Swapping antibody residues against a Paenibacillaceae nuclease-domain protein

A lone tryptophan, set in a helix among charged and hydroxyl-bearing neighbours, marks this site on the Phage-Barnase-EndoU-ColicinE5/D-RelE like nuclease 3 domain-containing protein from Paenibacillaceae.

Target, possibly a single domain: MPEKIGIIKTKEIQHLGLTVPVGTPIFIGDQNREHMRDQHPEDYRNYGHYLNEIIAQPDYVAKHPKDGSIQYIKEYGSPEDRVLVAVRMTAKGTFFARTLFVMSKEKWTSYSENEYLFPYI

Starting antibody Fv: VH: EVQLVQSGAEVKKPGESLKISCKGSGYPFTSHNIGWVRQMPGKGLEWMGMIDPYFSVTRYSPSFQGQVTISADKSITTAYLQWSSLKASDTAMYYCARSRLGGRGGGLTPWGQGTLVTVSS VL: DIVMTQTPLSSPVTLGQPASISCRSSQSLLFSDGNNLLSWLQQRPGQPPRLLIYKASTRASGVPDRFSGSGAGTDFTLKISRVEAEDVGVYYCMQSLQTPITFGGGTKVEIK

Predicted starting complex, target first:
């Protein structure tokens, strides 16, 4: 059974122009966690236990320019790792966290210089 | 040293196609946008659009949407500006410029040396 | 689109005297991080544009300290404290708060 790990909140709705209601649940299932572990095993080992925190209290939100996923980004450590959790809507309209990784400098720069990414204020 | 080197001057007739290039070196190519700026003879600067080479996402000024195509080939660190059918009014200097690192609003630097395009009967 | 309006269009200046260029935007350029996303470019005759100032007041690398930028919101100023012969050219303000990126009409600085 998928676990509820957060909700879609006012700030990301406003910044990203989302059409879903405040409080729309975000889930994670075993297949999602396996995907995160398989795709970015070191990042998942280091940051996988922060999934709820990253969604609840991100430092930034973004909308992926190609697939439209909601992306929650939180800074950890010194120097900072920018940990991204990607949330995608299924065909049935349910939101799942699918991806967790540390952003490369290149991805950060692209998001920062374009209108993809917003401070969570 | 960060450099943008543009292809050489072009003399064309109305109706001909053209693709001009902007090769970046000295920096991670996918970490920055490349913008294209037109300067008509004796006139000011006009932003035509830009490409995010990390995601291959383009944005166009409304004045140039549908008039030109912006693209990039990240394997050779090169951005392109192309016309399918040139007009005499396309006679101008065309610059590429790189977005500066860190947050949006870092300006455009460096600039390429420019490509003069002359379109006449 | 954000409209950028520069004044004056032409600024003839005696060598060694100051010059001041104004730029106004049709809306605030203040971004949520506290920076004003306004840049100044210099274009010397026959050359590509060159970045002078970004984020309203930060000098780009290699730009002499006689160039300074100030202002916030919708009103910005570029000052050259003592104009030199090499400062002849056209100066543009540029906003990068949102696409399309837009430029002012330019101010020609020339020696009288």
């Amino acid at each position: 059974m998928p676990e509820k790990i957060g909700i879609i909140k006012t700030k990301e709705i406003q910044h990203l122009g989302l059409t879903v209601p405040v409080g729309t649940p975000i889930f994670i299932g075993d297949q999602n966690r396996e995907h995160m572990r398989d795709q970015h095993p070191e990042d998942y080992r280091n940051y996988g236990h922060y999934l709820n925190e990253i969604i609840a209290q991100p430092d930034y939100v973004a909308k992926h320019p190609k697939d439209g996923s909601i992306q929650y980004i939180k800074e950890y450590g010194s120097p900072e790792d920018r940990v991204l959790v990607a949330v995608r809507m299924t065909a049935k309209g349910t939101f799942f966290a699918r991806t967790l990784f540390v952003m490369s400098k290149e991805k950060w720069t692209s998001y920062s210089e374009n209108e993809y990414l917003f401070p969570y204020i | 040293e960060v450099q943008l080197v543009q292809s050489g001057a072009e003399v064309k007739k109305p109706g001909e196609s053209l693709k001009i290039s902007c090769k970046g070196s000295g920096y991670p190519f996918t970490s920055h946008n490349i913008g294209w700026v037109r300067q008509m003879p004796g006139k000011g600067l006009e932003w035509m659009g830009m490409i995010d080479p990390y995601f291959s996402v383009t944005r166009y000024s409304p004045s140039f949407q549908g008039q030109v195509t912006i693209s990039a080939d990240k394997s050779i660190t090169t951005a392109y500006l192309q016309w399918s059918s040139l007009k005499a009014s396309d006679t101008a200097m065309y610059y590429c410029a790189r977005s500066r690192l860190g947050g949006r609003g870092g300006g455009l630097t460096p600039w390429g040396q420019g490509t003069l395009v002359t379109v006449s009967s | 689109d954000i409209v950028m309006t520069q004044t004056p269009l032409s600024s003839p200046v005696t060598l060694g005297q100051p010059a001041s260029i104004s730029c106004r935007s049709s809306q605030s350029l203040l971004f949520s991080d506290g920076n004003n996303l306004l840049s100044w470019l210099q274009q010397r005759p026959g050359q590509p544009p060159r970045l002078l100032i970004y984020k309203a007041s930060t000098r780009a690398s290699g730009v002499p300290d006689r160039f300074s930028g100030s202002g916030a919101g919708t009103d910005f100023t570029l000052k050259i404290s003592r104009v030199e012969a090499e400062d002849v050219g056209v100066y543009y303000c540029m906003q990068s708060l949102q696409t399309p990126i837009t430029f002012g009409g330019g101010t020609k600085v020339e020696i009288k």

All structures and effects on binding are computed rather than measured. H: and L: mark the antibody's heavy and light chains, target residues carry no prefix, and numbering is sequential along each chain. Each mutant is built from and compared with the working design, the best so far.

1. Q: What does H:P28K/H:D52Y, in CDR-H1 and CDR-H2, do? A: Computed binding goes down sharply. H:P28 originally rests against E106, and H:D52 hydrogen-bonds to S110 and Y116. The mutant cannot be placed reliably. Tyrosine may crowd that polar spot, but either swap could be responsible.

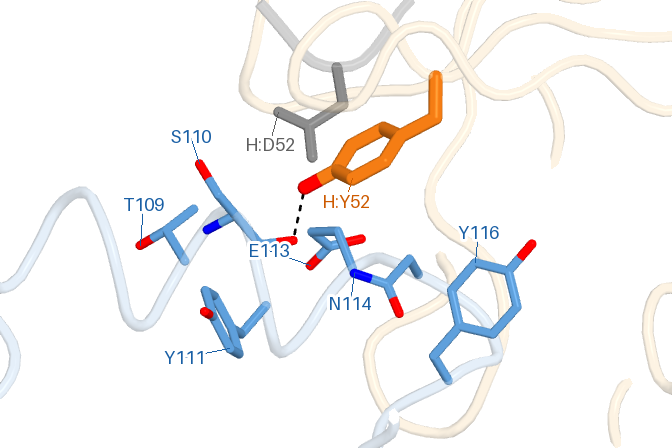
H:D52Y is shown near S110, N114 and Y116, with the old side chain gray, the new one orange and target residues blue. These views use one predicted model apiece and draw its polar contacts as dashes; only those that persist from model to model count as bonds in the text.

2. Q: How does H:H32Y/H:G103I, in CDR-H1 and CDR-H3, fare? A: Predicted affinity is much higher, and both swaps enter the working design. Tyrosine packs against T109 and E113, which histidine only grazes. Isoleucine covers W108, S112, L117 and P119, where glycine offers almost nothing. H:L101 also gains contact with N114 and E115. The extra buried surface plausibly outweighs losses elsewhere, including the H:D52 bond to S110.

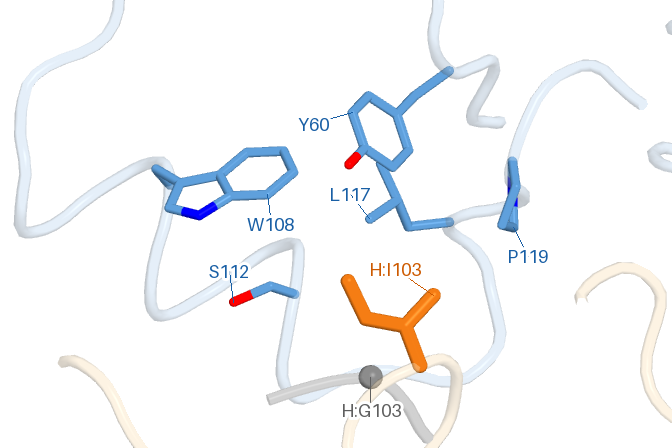
H:G103I appears beside W108, S112, L117 and P119, with the old binder laid onto the new pose.

3. Q: What follows from H:T30S/H:S99A, in CDR-H1 and CDR-H3? A: The pair comes out ahead in the prediction and is carried forward. H:S30 newly brushes E106, while H:A99, like the serine, hardly reaches E113. H:F55 regains contact with Y116, but the swapped residues' own contacts do not explain the gain.

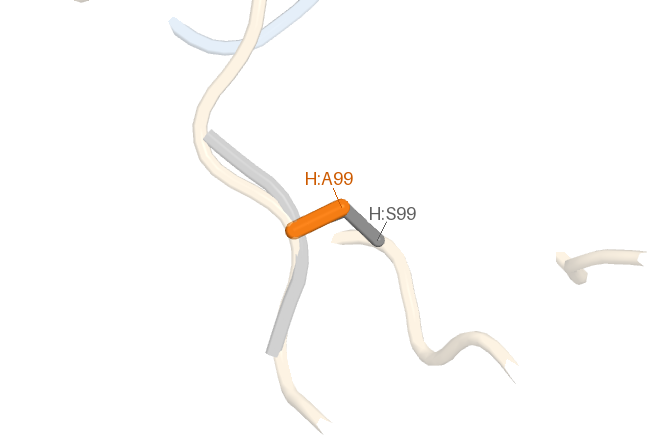
H:S99A is shown with no target residue close enough to draw.

4. Q: What if H:Y32H/H:I103G restores two starting residues? A: The reversal is expected to hurt greatly. Histidine keeps contact with T109 and E113, but glycine gives up S112 and P119, and H:L101 loses N114 and E115. This suggests that isoleucine matters, although the swaps are not tested separately.

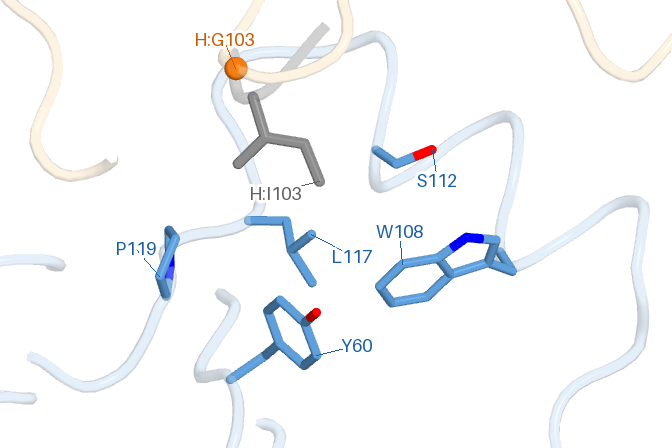
H:I103G is shown with W108, S112, L117 and P119.

5. Q: How does H:I103T/L:F31Y, in CDR-H3 and CDR-L1, compare? A: Predicted affinity is far lower. Threonine keeps P119 and hydrogen-bonds to the S112 backbone, but L:Y31 only skims F118 and P119, against which phenylalanine packs. Both swaps add hydroxyls, which may suit this nonpolar patch poorly.

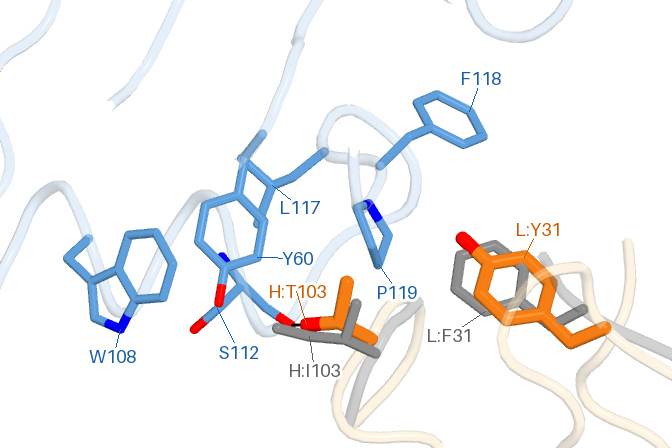
H:I103T/L:F31Y appears near S112, F118 and P119.

6. Q: What comes of H:S31D/H:R100K, in CDR-H1 and CDR-H3? A: The mutant falls far behind in the prediction, with no dependable pose. In the working design, H:S31 hydrogen-bonds to the E106 backbone and H:R100 forms a salt bridge with E113. Aspartate may repel E106, and lysine may not reproduce arginine's geometry.

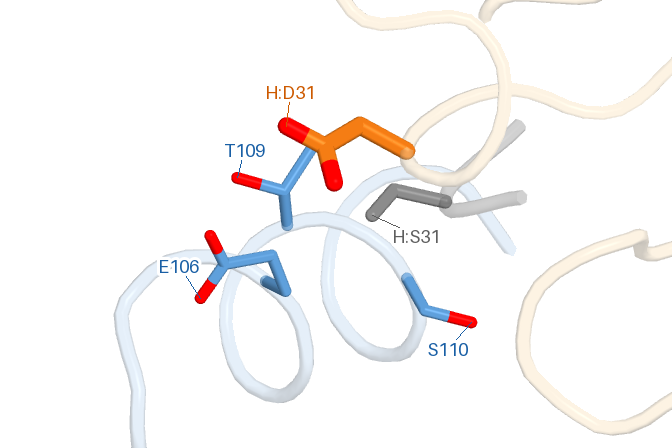
H:S31D is drawn beside E106, T109 and S110.

7. Q: What is the effect of H:L101Q/L:T99N, in CDR-H3 and CDR-L3? A: Computed binding is about unchanged, so neither swap is kept. Glutamine preserves leucine's backbone hydrogen bond to E113 and its packing against N114 and E115, suggesting that some polarity is tolerated here. L:N99 turns a faint E115 contact into a hydrogen bond, without net benefit.

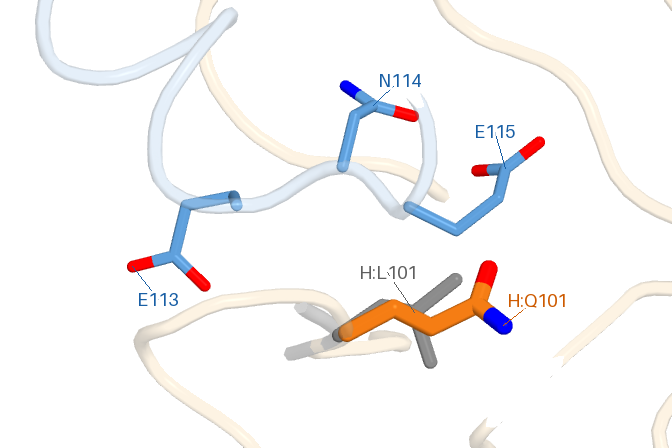
H:L101Q is shown with E113, N114 and E115.

8. Q: Where does H:F55E/L:S32W, in CDR-H2 and CDR-L1, land? A: It is predicted to diminish binding severely. H:F55 lies against H64, P65, K66, Y111 and Y116. Glutamate adds hydrogen bonds and a salt bridge to K107 but loses Y116, while tryptophan presses closer to P119. H:S31 and H:L101 also lose contacts. The new bonds may not repay the cost of burying a charge.

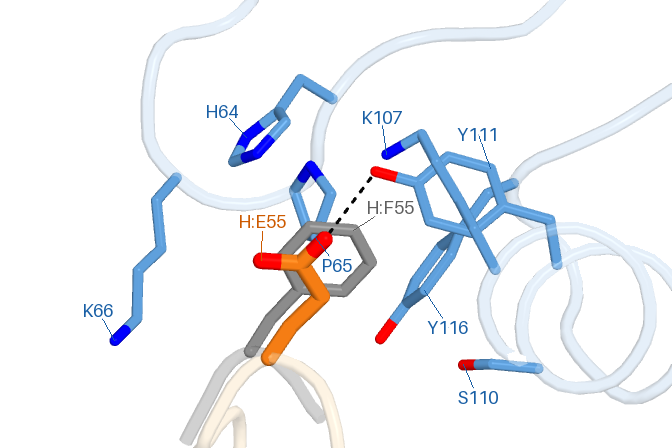
H:F55E appears among H64, P65, K66, K107, Y111 and Y116.

9. Q: What happens with H:V57W/H:I103H, in CDR-H2 and CDR-H3? A: Computed binding drops steeply, and the mutant's placement is uncertain. Valine originally meets K66, and isoleucine meets S112 and P119. Rings may fit poorly where these compact aliphatic side chains sit.

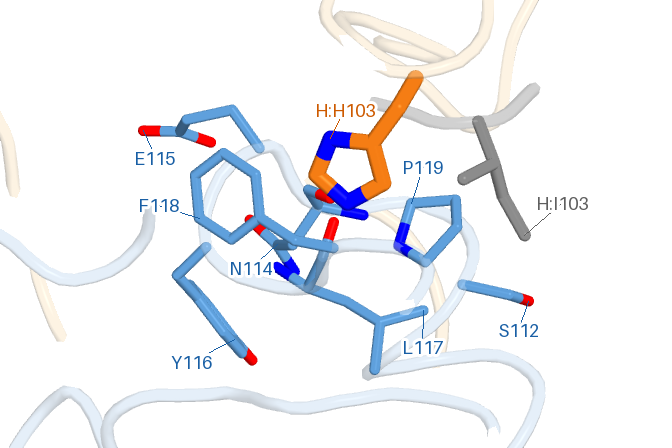
H:I103H is laid onto the earlier design's pose near S112, L117 and P119.

10. Q: How does H:N33E/H:L101K, in CDR-H1 and CDR-H3, perform? A: Predicted affinity is much lower, and no trustworthy pose emerges. H:N33 hydrogen-bonds to N114, and H:L101 packs against that same residue. Surrounding it with charges may disrupt this neutral arrangement.

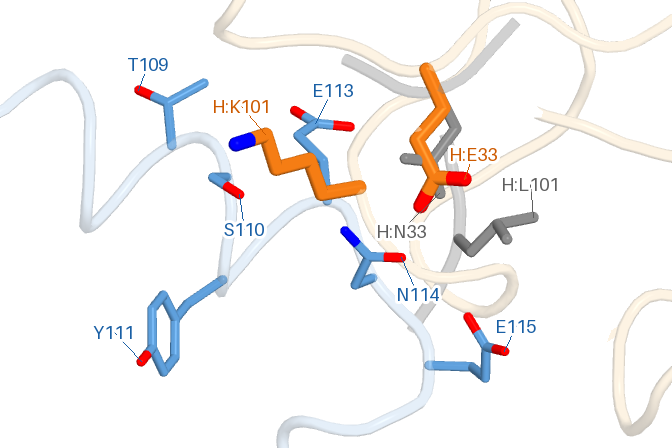
H:N33E/H:L101K is laid onto the earlier design's pose beside E113, N114 and E115.

11. Q: What does H:L101H/L:D33M, in CDR-H3 and CDR-L1, change? A: The pair is expected to hurt badly. Histidine retains N114 but loses E115 and the backbone bond to E113, perhaps because its ring is less adaptable than leucine or glutamine. Methionine loses aspartate's slight contact with P119 and I121.

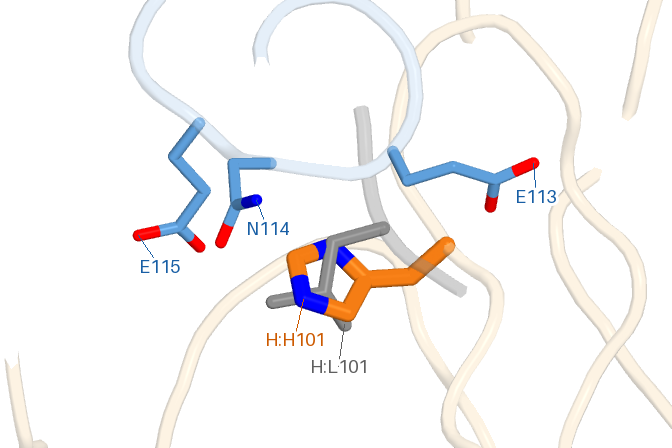
H:L101H is drawn with E113, N114 and E115.

12. Q: How does H:Y32R/H:D52L, in CDR-H1 and CDR-H2, turn out? A: It comes out far behind in the prediction. Arginine keeps T109 and forms a salt bridge with E113, but H:R100 loses its own, so the arginines may compete. Leucine, like aspartate, only skirts S110, N114 and Y116, and H:S31 loses its hydrogen bond.

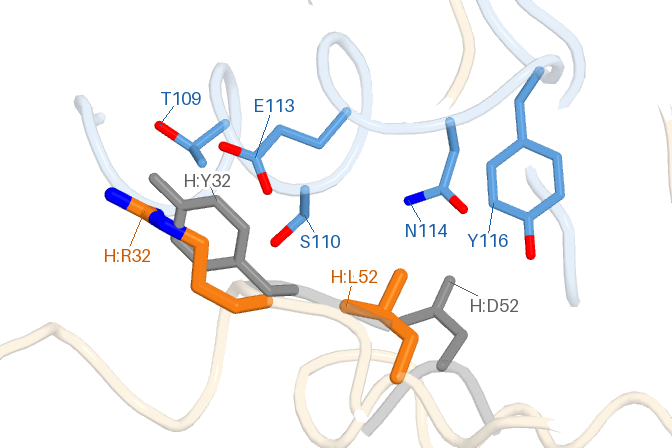
H:Y32R/H:D52L appears near T109, S110, E113 and Y116.

13. Q: What results from H:Y54F/H:G102L, in CDR-H2 and CDR-H3? A: Computed binding goes down a long way. Phenylalanine keeps K107 and S110 and adds E106. Leucine trades glycine's faint contacts with N114 and E115 for one with S112, while H:L101 loses E115 and H:S31 its hydrogen bond. Replacing glycine may distort the loop.

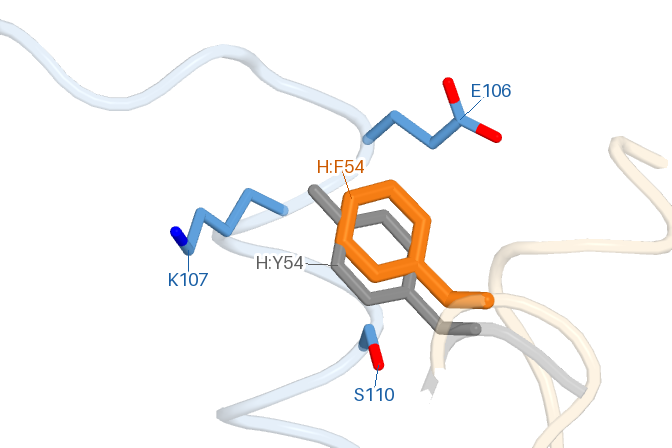
H:Y54F is shown beside E106, K107 and S110.

14. Q: What about H:Y54F/L:D33L, with the second swap in CDR-L1? A: Predicted affinity holds about level, and the working design stays. Phenylalanine makes the same contacts as before, and leucine settles against P119 and I121, which aspartate only brushes. This points to H:G102L as the previous mutant's likely problem.

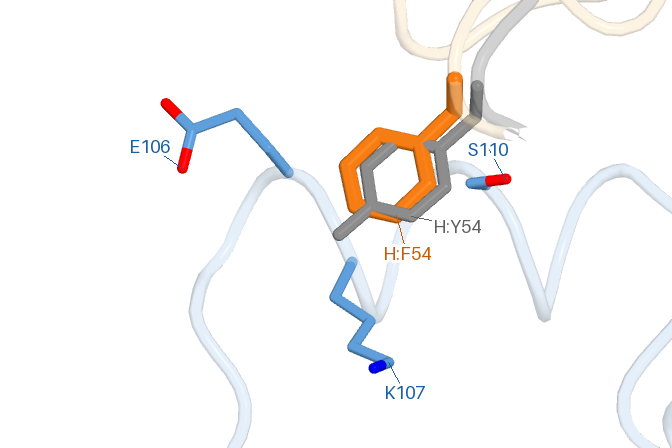
H:Y54F is drawn in this mutant with E106, K107 and S110.

15. Q: How does H:S31T/H:Y32S, both in CDR-H1, compare? A: Predicted affinity is lower. Threonine touches E106 and T109 but lacks serine's bond to the E106 backbone. H:S32 seems too short to replace tyrosine's packing against T109 and E113. A new backbone bond between H:R104 and S112 apparently does not compensate.

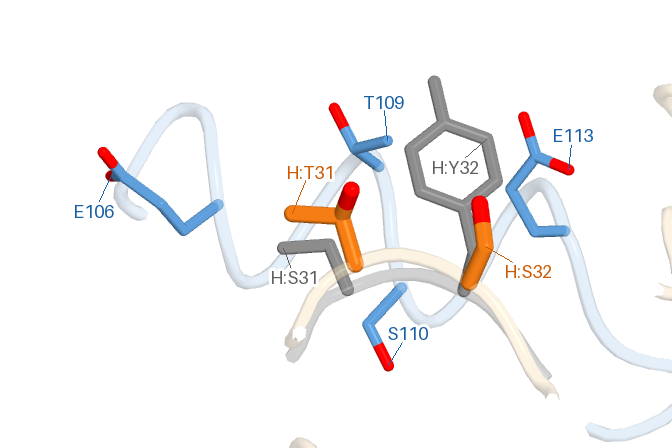
H:S31T/H:Y32S appears with E106, T109 and E113.

16. Q: What does H:S31Y/H:R59D, in CDR-H1 and CDR-H2, bring? A: It is predicted to diminish binding greatly, leaving the pose unresolved. Tyrosine may be too bulky for serine's place beside E106 and T109. Aspartate replaces the arginine that pairs with E115 and probably repels that glutamate.

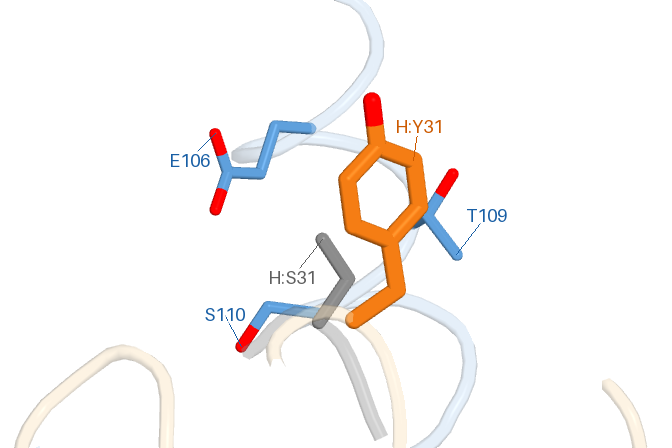
H:S31Y is shown near E106, T109 and S110.

The best design overall is mutant 3, carrying H:T30S/H:H32Y/H:S99A/H:G103I. Its predicted affinity is far higher than the start's, and its interface is modelled with confidence.

Final sequence: VH: EVQLVQSGAEVKKPGESLKISCKGSGYPFSSYNIGWVRQMPGKGLEWMGMIDPYFSVTRYSPSFQGQVTISADKSITTAYLQWSSLKASDTAMYYCARARLGIRGGGLTPWGQGTLVTVSS VL: DIVMTQTPLSSPVTLGQPASISCRSSQSLLFSDGNNLLSWLQQRPGQPPRLLIYKASTRASGVPDRFSGSGAGTDFTLKISRVEAEDVGVYYCMQSLQTPITFGGGTKVEIK

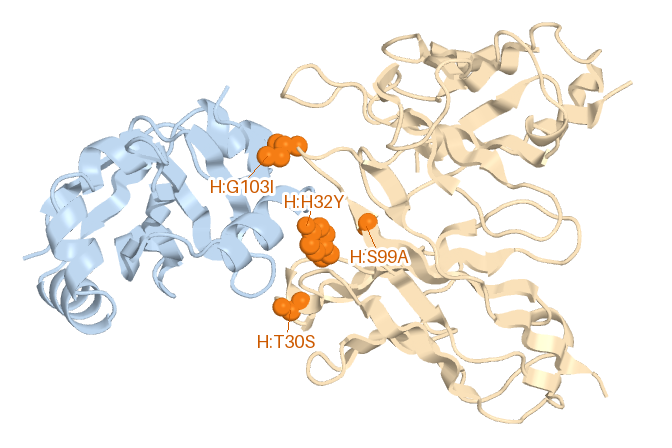
The whole final complex shows the target in pale blue and the binder in pale orange, with side chains that differ from the start as orange spheres.

Along the target's helix, the predictions favor a small hydrogen-bonding H:S31 beside E106, with aromatic H:Y32 against T109 and E113 and aromatic H:Y54 against K107 and S110. They favor nonpolar side chains on either flank: H:F55 and H:V57 around P65 and K66, and H:I103 and L:F31 around P119. Arginines meet the glutamates, H:R59 pairing with E115 and both H:R100 and H:R104 with E113. Neutral partners suit N114, namely H:N33 and either H:L101 or H:Q101.

Because the swaps come in pairs, individual blame remains an inference. Still, the predictions argue against charge or bulk at H:S31, replacing H:G102, placing new charges around N114, and trading nonpolar packing for polar groups, even ones that add hydrogen bonds.